Designing a nanobody against a YCII-related domain

Target, a YCII-related domain-containing protein from Actinomycetes: MEFALLVFGQETDWDRMTPQEREERFTANRAYGRAMTEAGVRIVYGARLARPACAEHEERAGEGVREVGGLWIIDVPSEEEALSWARAMPLSDSGRVEVRRCDGPPRDRESARPPA

Starting nanobody: QVQLVESGGGSVQAGGSLRLSCAASGTTSNIVRMGWFRQAPGKEREGVAALYIVIRGTYYADSVKGRFTVSLDNAKNTVYLQMNSLKPEDTALYYCAAKVPRTTGGVVRLWGIYWGQGTQVTVSA

Modelled complex:
Amino acid sequence: MEFALLVFGQETDWDRMTPQEREERFTANRAYGRAMTEAGVRIVYGARLARPACAEHEERAGEGVREVGGLWIIDVPSEEEALSWARAMPLSDSGRVEVRRCDGPPRDRESARPPA
Amino acid sequence: QVQLVESGGGSVQAGGSLRLSCAASGTTSNIVRMGWFRQAPGKEREGVAALYIVIRGTYYADSVKGRFTVSLDNAKNTVYLQMNSLKPEDTALYYCAAKVPRTTGGVVRLWGIYWGQGTQVTVSA
């Protein structure tokens, strides 16, 4: 089953980060992806998302950042396994992950065999 | 329940080294981040170092980067803090902390925190 891991609140000011700070963030993301693939998880897609132009008014005290900042789509046998990977993510204290099952036709990325 | 026991504190001259240990026991499978905090007399408690368990990612306060190293012995559920080039400013009560996640309605956040009792580090000039 394919699940989306929607990542919020990991960074608040990407444009002010030094190149070294950005590289550390990329290194943590690559390590997370490697841990999943070494465990046999198929990563369907992963990306950091650009901030929307109007994001400066979206955050409120106690509610956290509303804009998704990154996502993973992973193929795991169950929601509990998707949640287990969400729990393992290197979150900051302000970060969160929302786990959502992909609710659509299965994607056939590498299979050529049609259903019976 | 998670219990944390620190050890390895003591007195050392400036420029010296100490190694702190934090042994975790109980239901340790839920721990996703372990770290070290410190509090000097009359100051607020501050984060020193953190380690994310699955990716083994490490993070440090700017004041200790290059001098302190956090590491994990997964077989013993023990986190270490190697402190080198110690300064009088590093004098504090050092606490081990463990963070566990909370999952509510398909959303995961860091939530619960467990604390050890602390171990004293004193660095003399």

The site spans two helical stretches of the target, around Ala28 and Arg87, a loop carrying Pro90, Leu91 and Asp93, and a strand from Arg96 to Val99. Residues are numbered sequentially along each chain, not by an antibody scheme. All structures and outcomes here are computed, and none has been tested by experiment. Every change is made to the binder's current lead, the best design so far, which at first is the starting nanobody.

Candidate 1. Does changing Arg109 to His enhance predicted affinity over the current lead? Result: No, it diminishes it. In CDR3, Arg109 packs against target Arg96, bringing like charges together. Histidine keeps the packing and should ease the repulsion, so the contacts do not explain the decline.

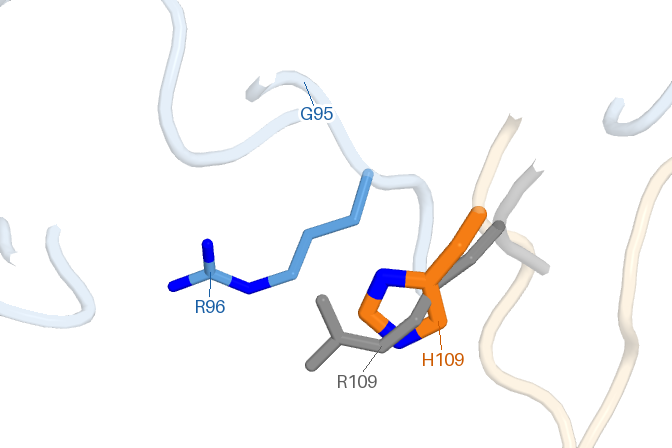
Arg109 to His beside target Gly95 and Arg96, with the old side chain gray, the new one orange and target residues blue. Here and below, any dashes link polar atoms that lie close in one sampled model; only those that persist from model to model count as bonds in the text.

Candidate 2. Do Tyr59 to Glu and Val108 to Asn weaken or strengthen the modelled grip? Result: They weaken it greatly, and the binder can no longer be placed reliably. In the lead, CDR2's Tyr59 only grazes target Ala28, while CDR3's Val108 rests on target Ala86 and Arg87 and forms a backbone hydrogen bond with Val97. A polar amide may suit that spot poorly, but either change could be responsible.

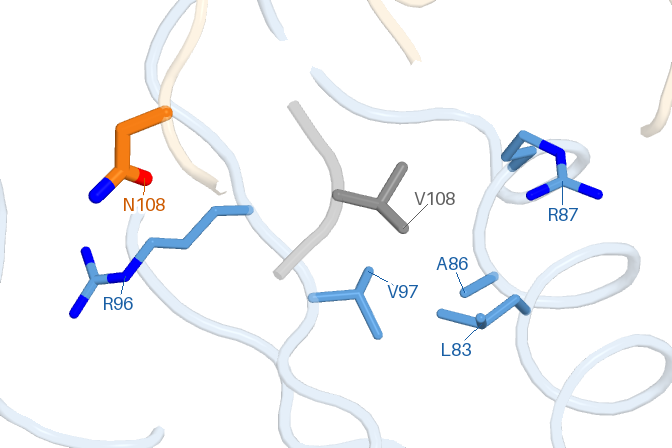
Val108 to Asn, laid onto the earlier design's pose, near target Ala86, Arg87 and Val97.

Candidate 3. Compared with the current lead, do Arg33 to Asp and Tyr52 to Val improve predicted binding? Result: No, it declines sharply, leaving the pose uncertain. Arg33 in CDR1 forms a salt bridge with target Asp93, which aspartate would be expected to repel. Tyr52 in CDR2 covers target Pro90 and Leu91 and hydrogen-bonds to the Leu91 backbone, whereas valine has neither its reach nor its hydroxyl.

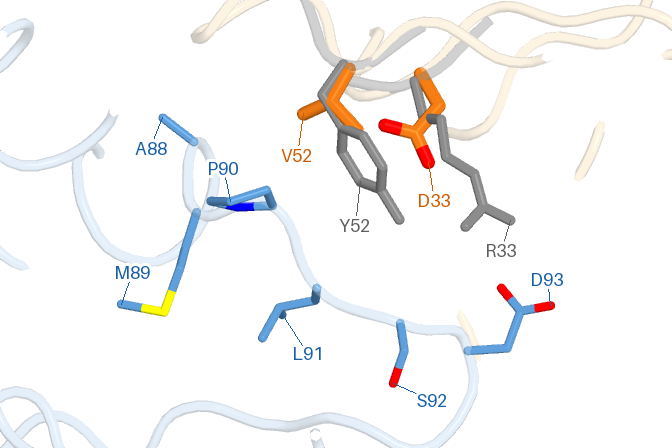
Tyr52 to Val and Arg33 to Asp, laid onto the earlier design's pose, near target Pro90, Leu91 and Asp93.

Candidate 4. Does the variant with Ile55 to Met and Gly106 to Glu show enhanced computed affinity? Result: No, it is much diminished, with no dependable pose. Ile55 in CDR2 sits on a largely nonpolar patch of target Ala28, Ala31, Tyr32 and Pro90, while Gly106 in CDR3 pairs its backbone with target Val99. Flexible methionine may fit less snugly, or the new charge may be unwelcome beside the strand.

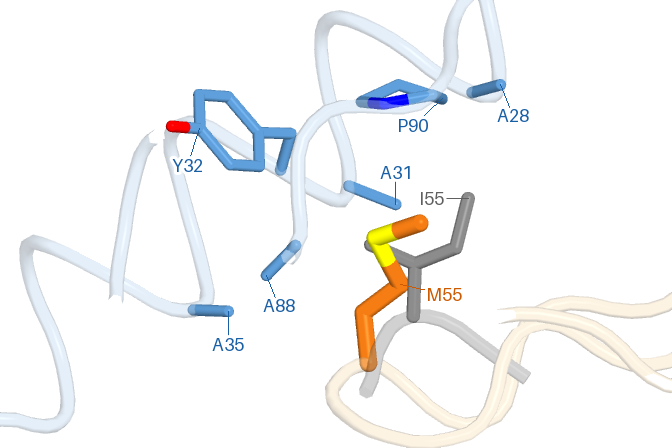
Ile55 to Met among target Ala28, Ala31, Tyr32 and Pro90.

Candidate 5. Do Tyr52 to Ile and Lys99 to Gly loosen or tighten the predicted hold? Result: They loosen it severely, and the placement becomes unreliable. The binder gives up the ring over target Pro90 and Leu91, along with the CDR3 lysine that bridges to target Asp93. As in candidate 3, the tyrosine and a positive charge go together, so their effects cannot be separated.

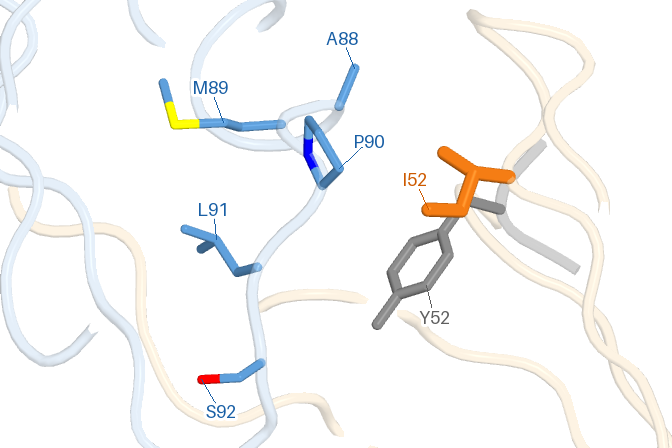
Tyr52 to Ile near target Pro90 and Leu91.

Candidate 6. Against the current lead, does Val108 to Gln improve modelled binding? Result: No, it falls steeply, and no trustworthy pose emerges. This time position 108 is changed alone. A longer, polar side chain probably fits badly against target Ala86 and Arg87, and may disturb the backbone pairing with Val97.

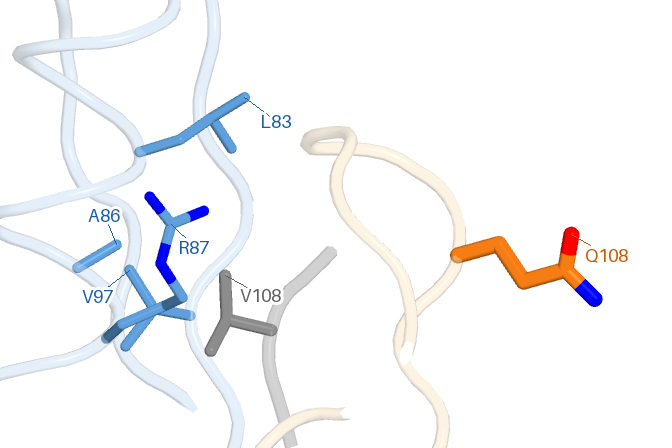
Val108 to Gln, laid onto the earlier design's pose, near target Ala86, Arg87 and Val97.

Candidate 7. Is predicted affinity enhanced by Thr103 to Leu with Val108 to Ile? Result: No, it is far lower, and the pose is in doubt. Thr103 in CDR3 touches target Leu83, and both replacements add nonpolar bulk against that helix. Every replacement of Val108 is larger than valine, which hints at limited room, although Leu103 could be the cause here.

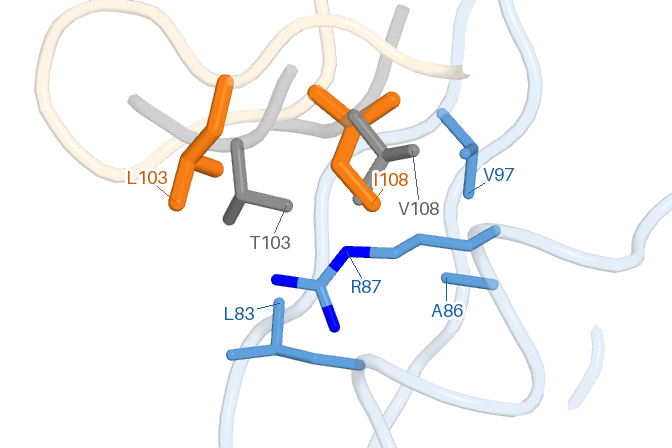
Val108 to Ile and Thr103 to Leu near target Leu83, Ala86 and Arg87.

Candidate 8. Does Arg33 to Asn weaken or strengthen the computed grip? Result: It weakens it, and the binder's position is uncertain. Short, neutral asparagine cannot reproduce the salt bridge with target Asp93. Since the change comes alone, it suggests that this lead benefits from arginine's charge or reach.

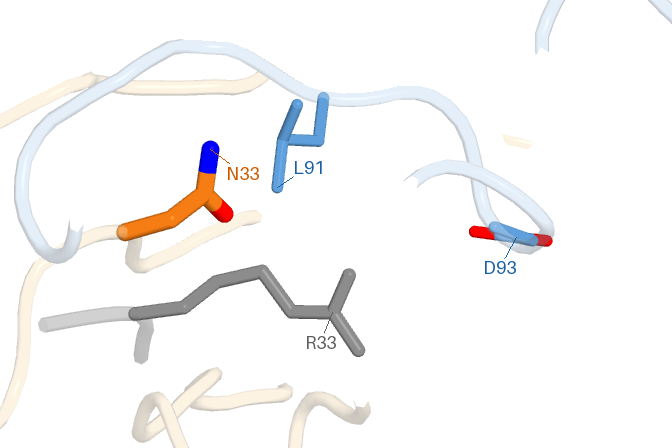
Arg33 to Asn near target Leu91 and Asp93.

Candidate 9. Relative to the current lead, do Arg33 to His and Leu110 to Met improve predicted binding? Result: No, it declines, again without a reliable pose. Mostly neutral histidine is a poor substitute in a salt bridge with target Asp93. That may be explanation enough, leaving open how methionine fares where CDR3's Leu110 meets target Leu91.

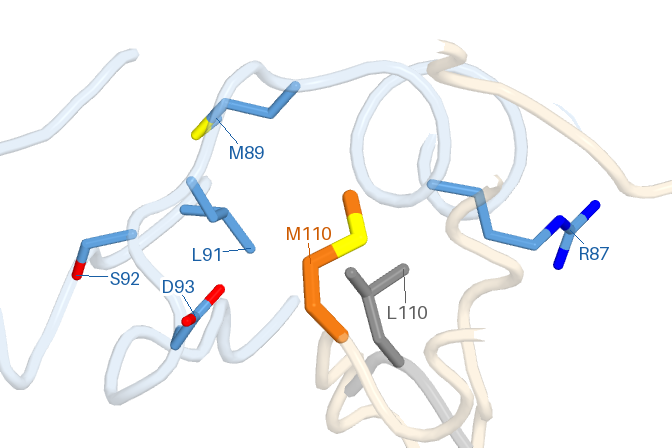
Leu110 to Met near target Leu91 and Asp93.

Candidate 10. Does the variant with Pro101 to Ile and Leu110 to Ile show enhanced modelled affinity? Result: Yes, greatly enhanced, and it becomes the current lead. In CDR3, Ile101 lies against target Arg87 as proline did, while Ile110 keeps target Leu91 and adds Asp93. Binder Val32, Tyr52 and Ile55 gain contacts with target Ala88, Ala28 and Ala35, respectively. Binder Arg33 loses its bridge to Asp93, and Thr103 leaves Leu83. Replacing rigid proline may let the binder settle differently, but neither change is isolated.

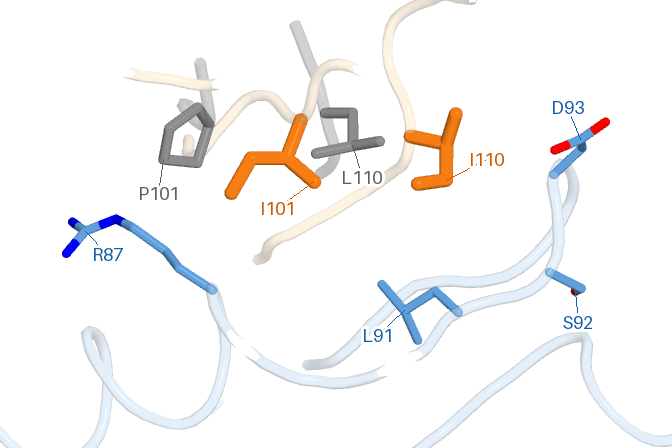
Leu110 to Ile and Pro101 to Ile beside target Arg87, Leu91 and Asp93.

Candidate 11. Does Gly106 to Leu loosen or tighten the predicted hold? Result: It tightens it, and the change joins the lead. The backbone bond with target Val99 survives, and the new side chain packs against Val99 and Glu79, plausibly covering surface that glycine leaves bare. Binder Thr103 regains target Leu83, Val108 adds packing on target Val97, and Ser29 forms a backbone hydrogen bond with target Arg87, although Val107 leaves target Arg96.

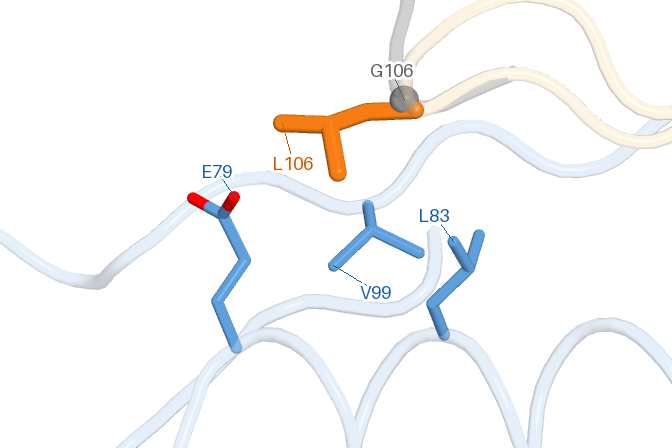
Gly106 to Leu near target Glu79, Leu83 and Val99.

Candidate 12. Compared with the current lead, do Tyr59 to Ile and Ile101 to Val improve computed binding? Result: No, it declines. By now Tyr59 lies along target Gln20, Glu23, Glu24 and Thr27 and hydrogen-bonds to the Gln20 backbone, whereas isoleucine reaches only Glu24. Val101 still touches target Arg87. Binder Arg33 loses the salt bridge it has since made with Glu24, while Val32 and Thr103 lose target Ala88 and Leu83. Either change could contribute.

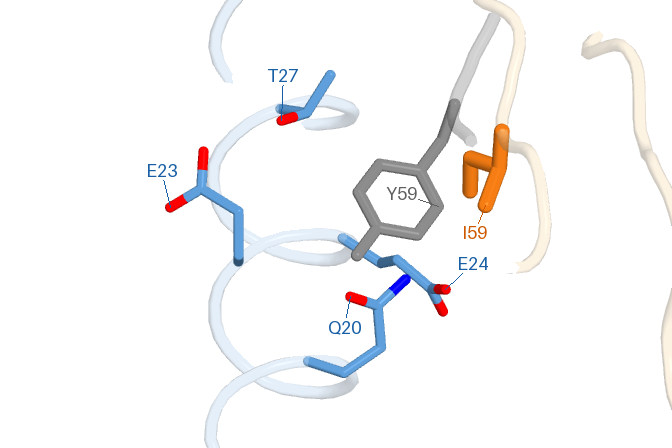
Tyr59 to Ile beside target Gln20, Glu23, Glu24 and Thr27.

Candidate 13. Does Val32 to Leu enhance predicted affinity? Result: No, it is comparable, and the lead keeps valine. Both side chains at this CDR1 position rest on target Ala88, so the extra carbon appears tolerated but finds no new partner.

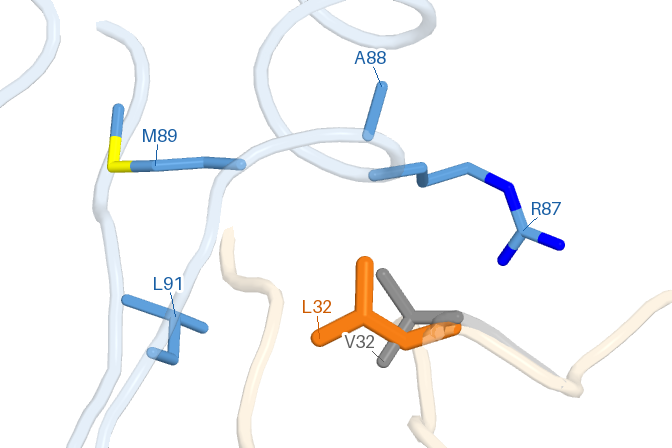
Val32 to Leu near target Arg87 and Ala88.

Candidate 14. Does Ile101 to Val alone weaken or strengthen the modelled grip? Result: It weakens it greatly. Valine still meets target Arg87, but binder Val32, Thr103 and Val108 lose their packing on target Ala88, Leu83 and Val97, respectively. Isoleucine's extra carbon may help seat the surrounding loops. This change could account for candidate 12's decline, though the contacts do not explain why that pair suffers less.

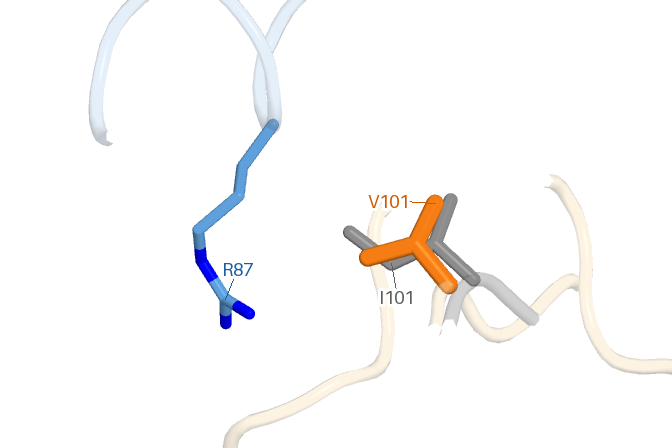
Ile101 to Val beside target Arg87.

Candidate 15. Against the current lead, do Val54 to Ala and Arg109 to Glu improve predicted binding? Result: Yes, it improves, and both changes are kept. Ala54 in CDR2 preserves valine's contact with target Ala88. Glu109 still packs against target Arg96 and adds a salt bridge with target Arg66. Binder Val107 trades target Glu98 for Arg96, while Ile110 and Ile113 gain target Gly95 and Asp93, respectively. The Ser29 bond and Val32 contact disappear. An acid may succeed where histidine does not by complementing the target's arginines, but Ala54 could share the credit.

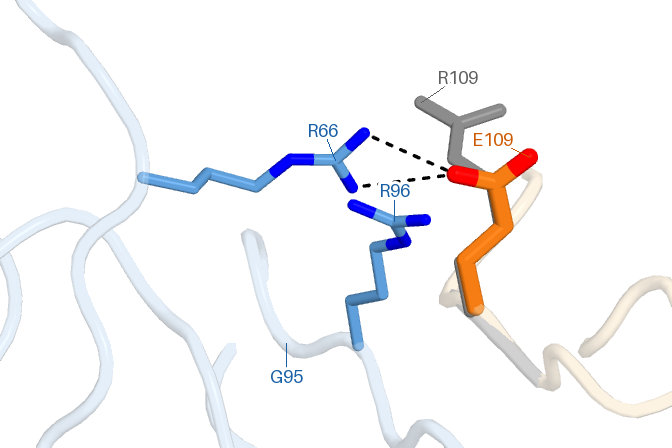
Arg109 to Glu near target Arg66, Gly95 and Arg96.

Candidate 15 is the best design overall, with a confidently modelled interface and far better predicted binding than the start. It carries Val54 to Ala, Pro101 to Ile, Gly106 to Leu, Arg109 to Glu and Leu110 to Ile.

Final nanobody: QVQLVESGGGSVQAGGSLRLSCAASGTTSNIVRMGWFRQAPGKEREGVAALYIAIRGTYYADSVKGRFTVSLDNAKNTVYLQMNSLKPEDTALYYCAAKVIRTTGLVVEIWGIYWGQGTQVTVSA

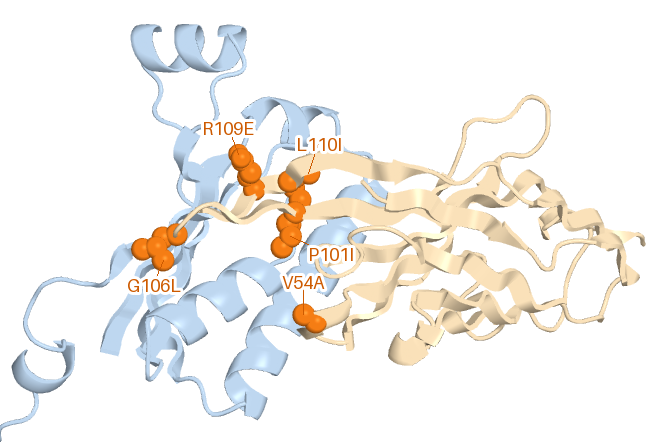
The final complex, with the target pale blue, the binder pale orange and side chains that differ from the start shown as orange spheres.

The predictions favor a CDR3 that pairs its backbone with target Gly95, Val97 and Val99 and presents well-sized nonpolar side chains. The clearest cases are binder Ile101 against target Arg87, Leu106 against Glu79 and Val99, and Val108 against Ala86 and Arg87. With less certain individual credit, they favor binder Ile110 on target Leu91, Ile55 on Ala31, Tyr32 and Ala35, Ala54 on Ala88, and tyrosines at 52 and 59 along the helix bearing Glu24.

Charges in the favored design complement the target: binder Arg33 meets Glu24, Lys99 meets Asp93, and Glu109 meets Arg66. The predictions argue against shortening Ile101 to valine, putting a long polar residue at 108, placing histidine at 109, or removing the positive charge at 33, though that last change is tested only on the starting design.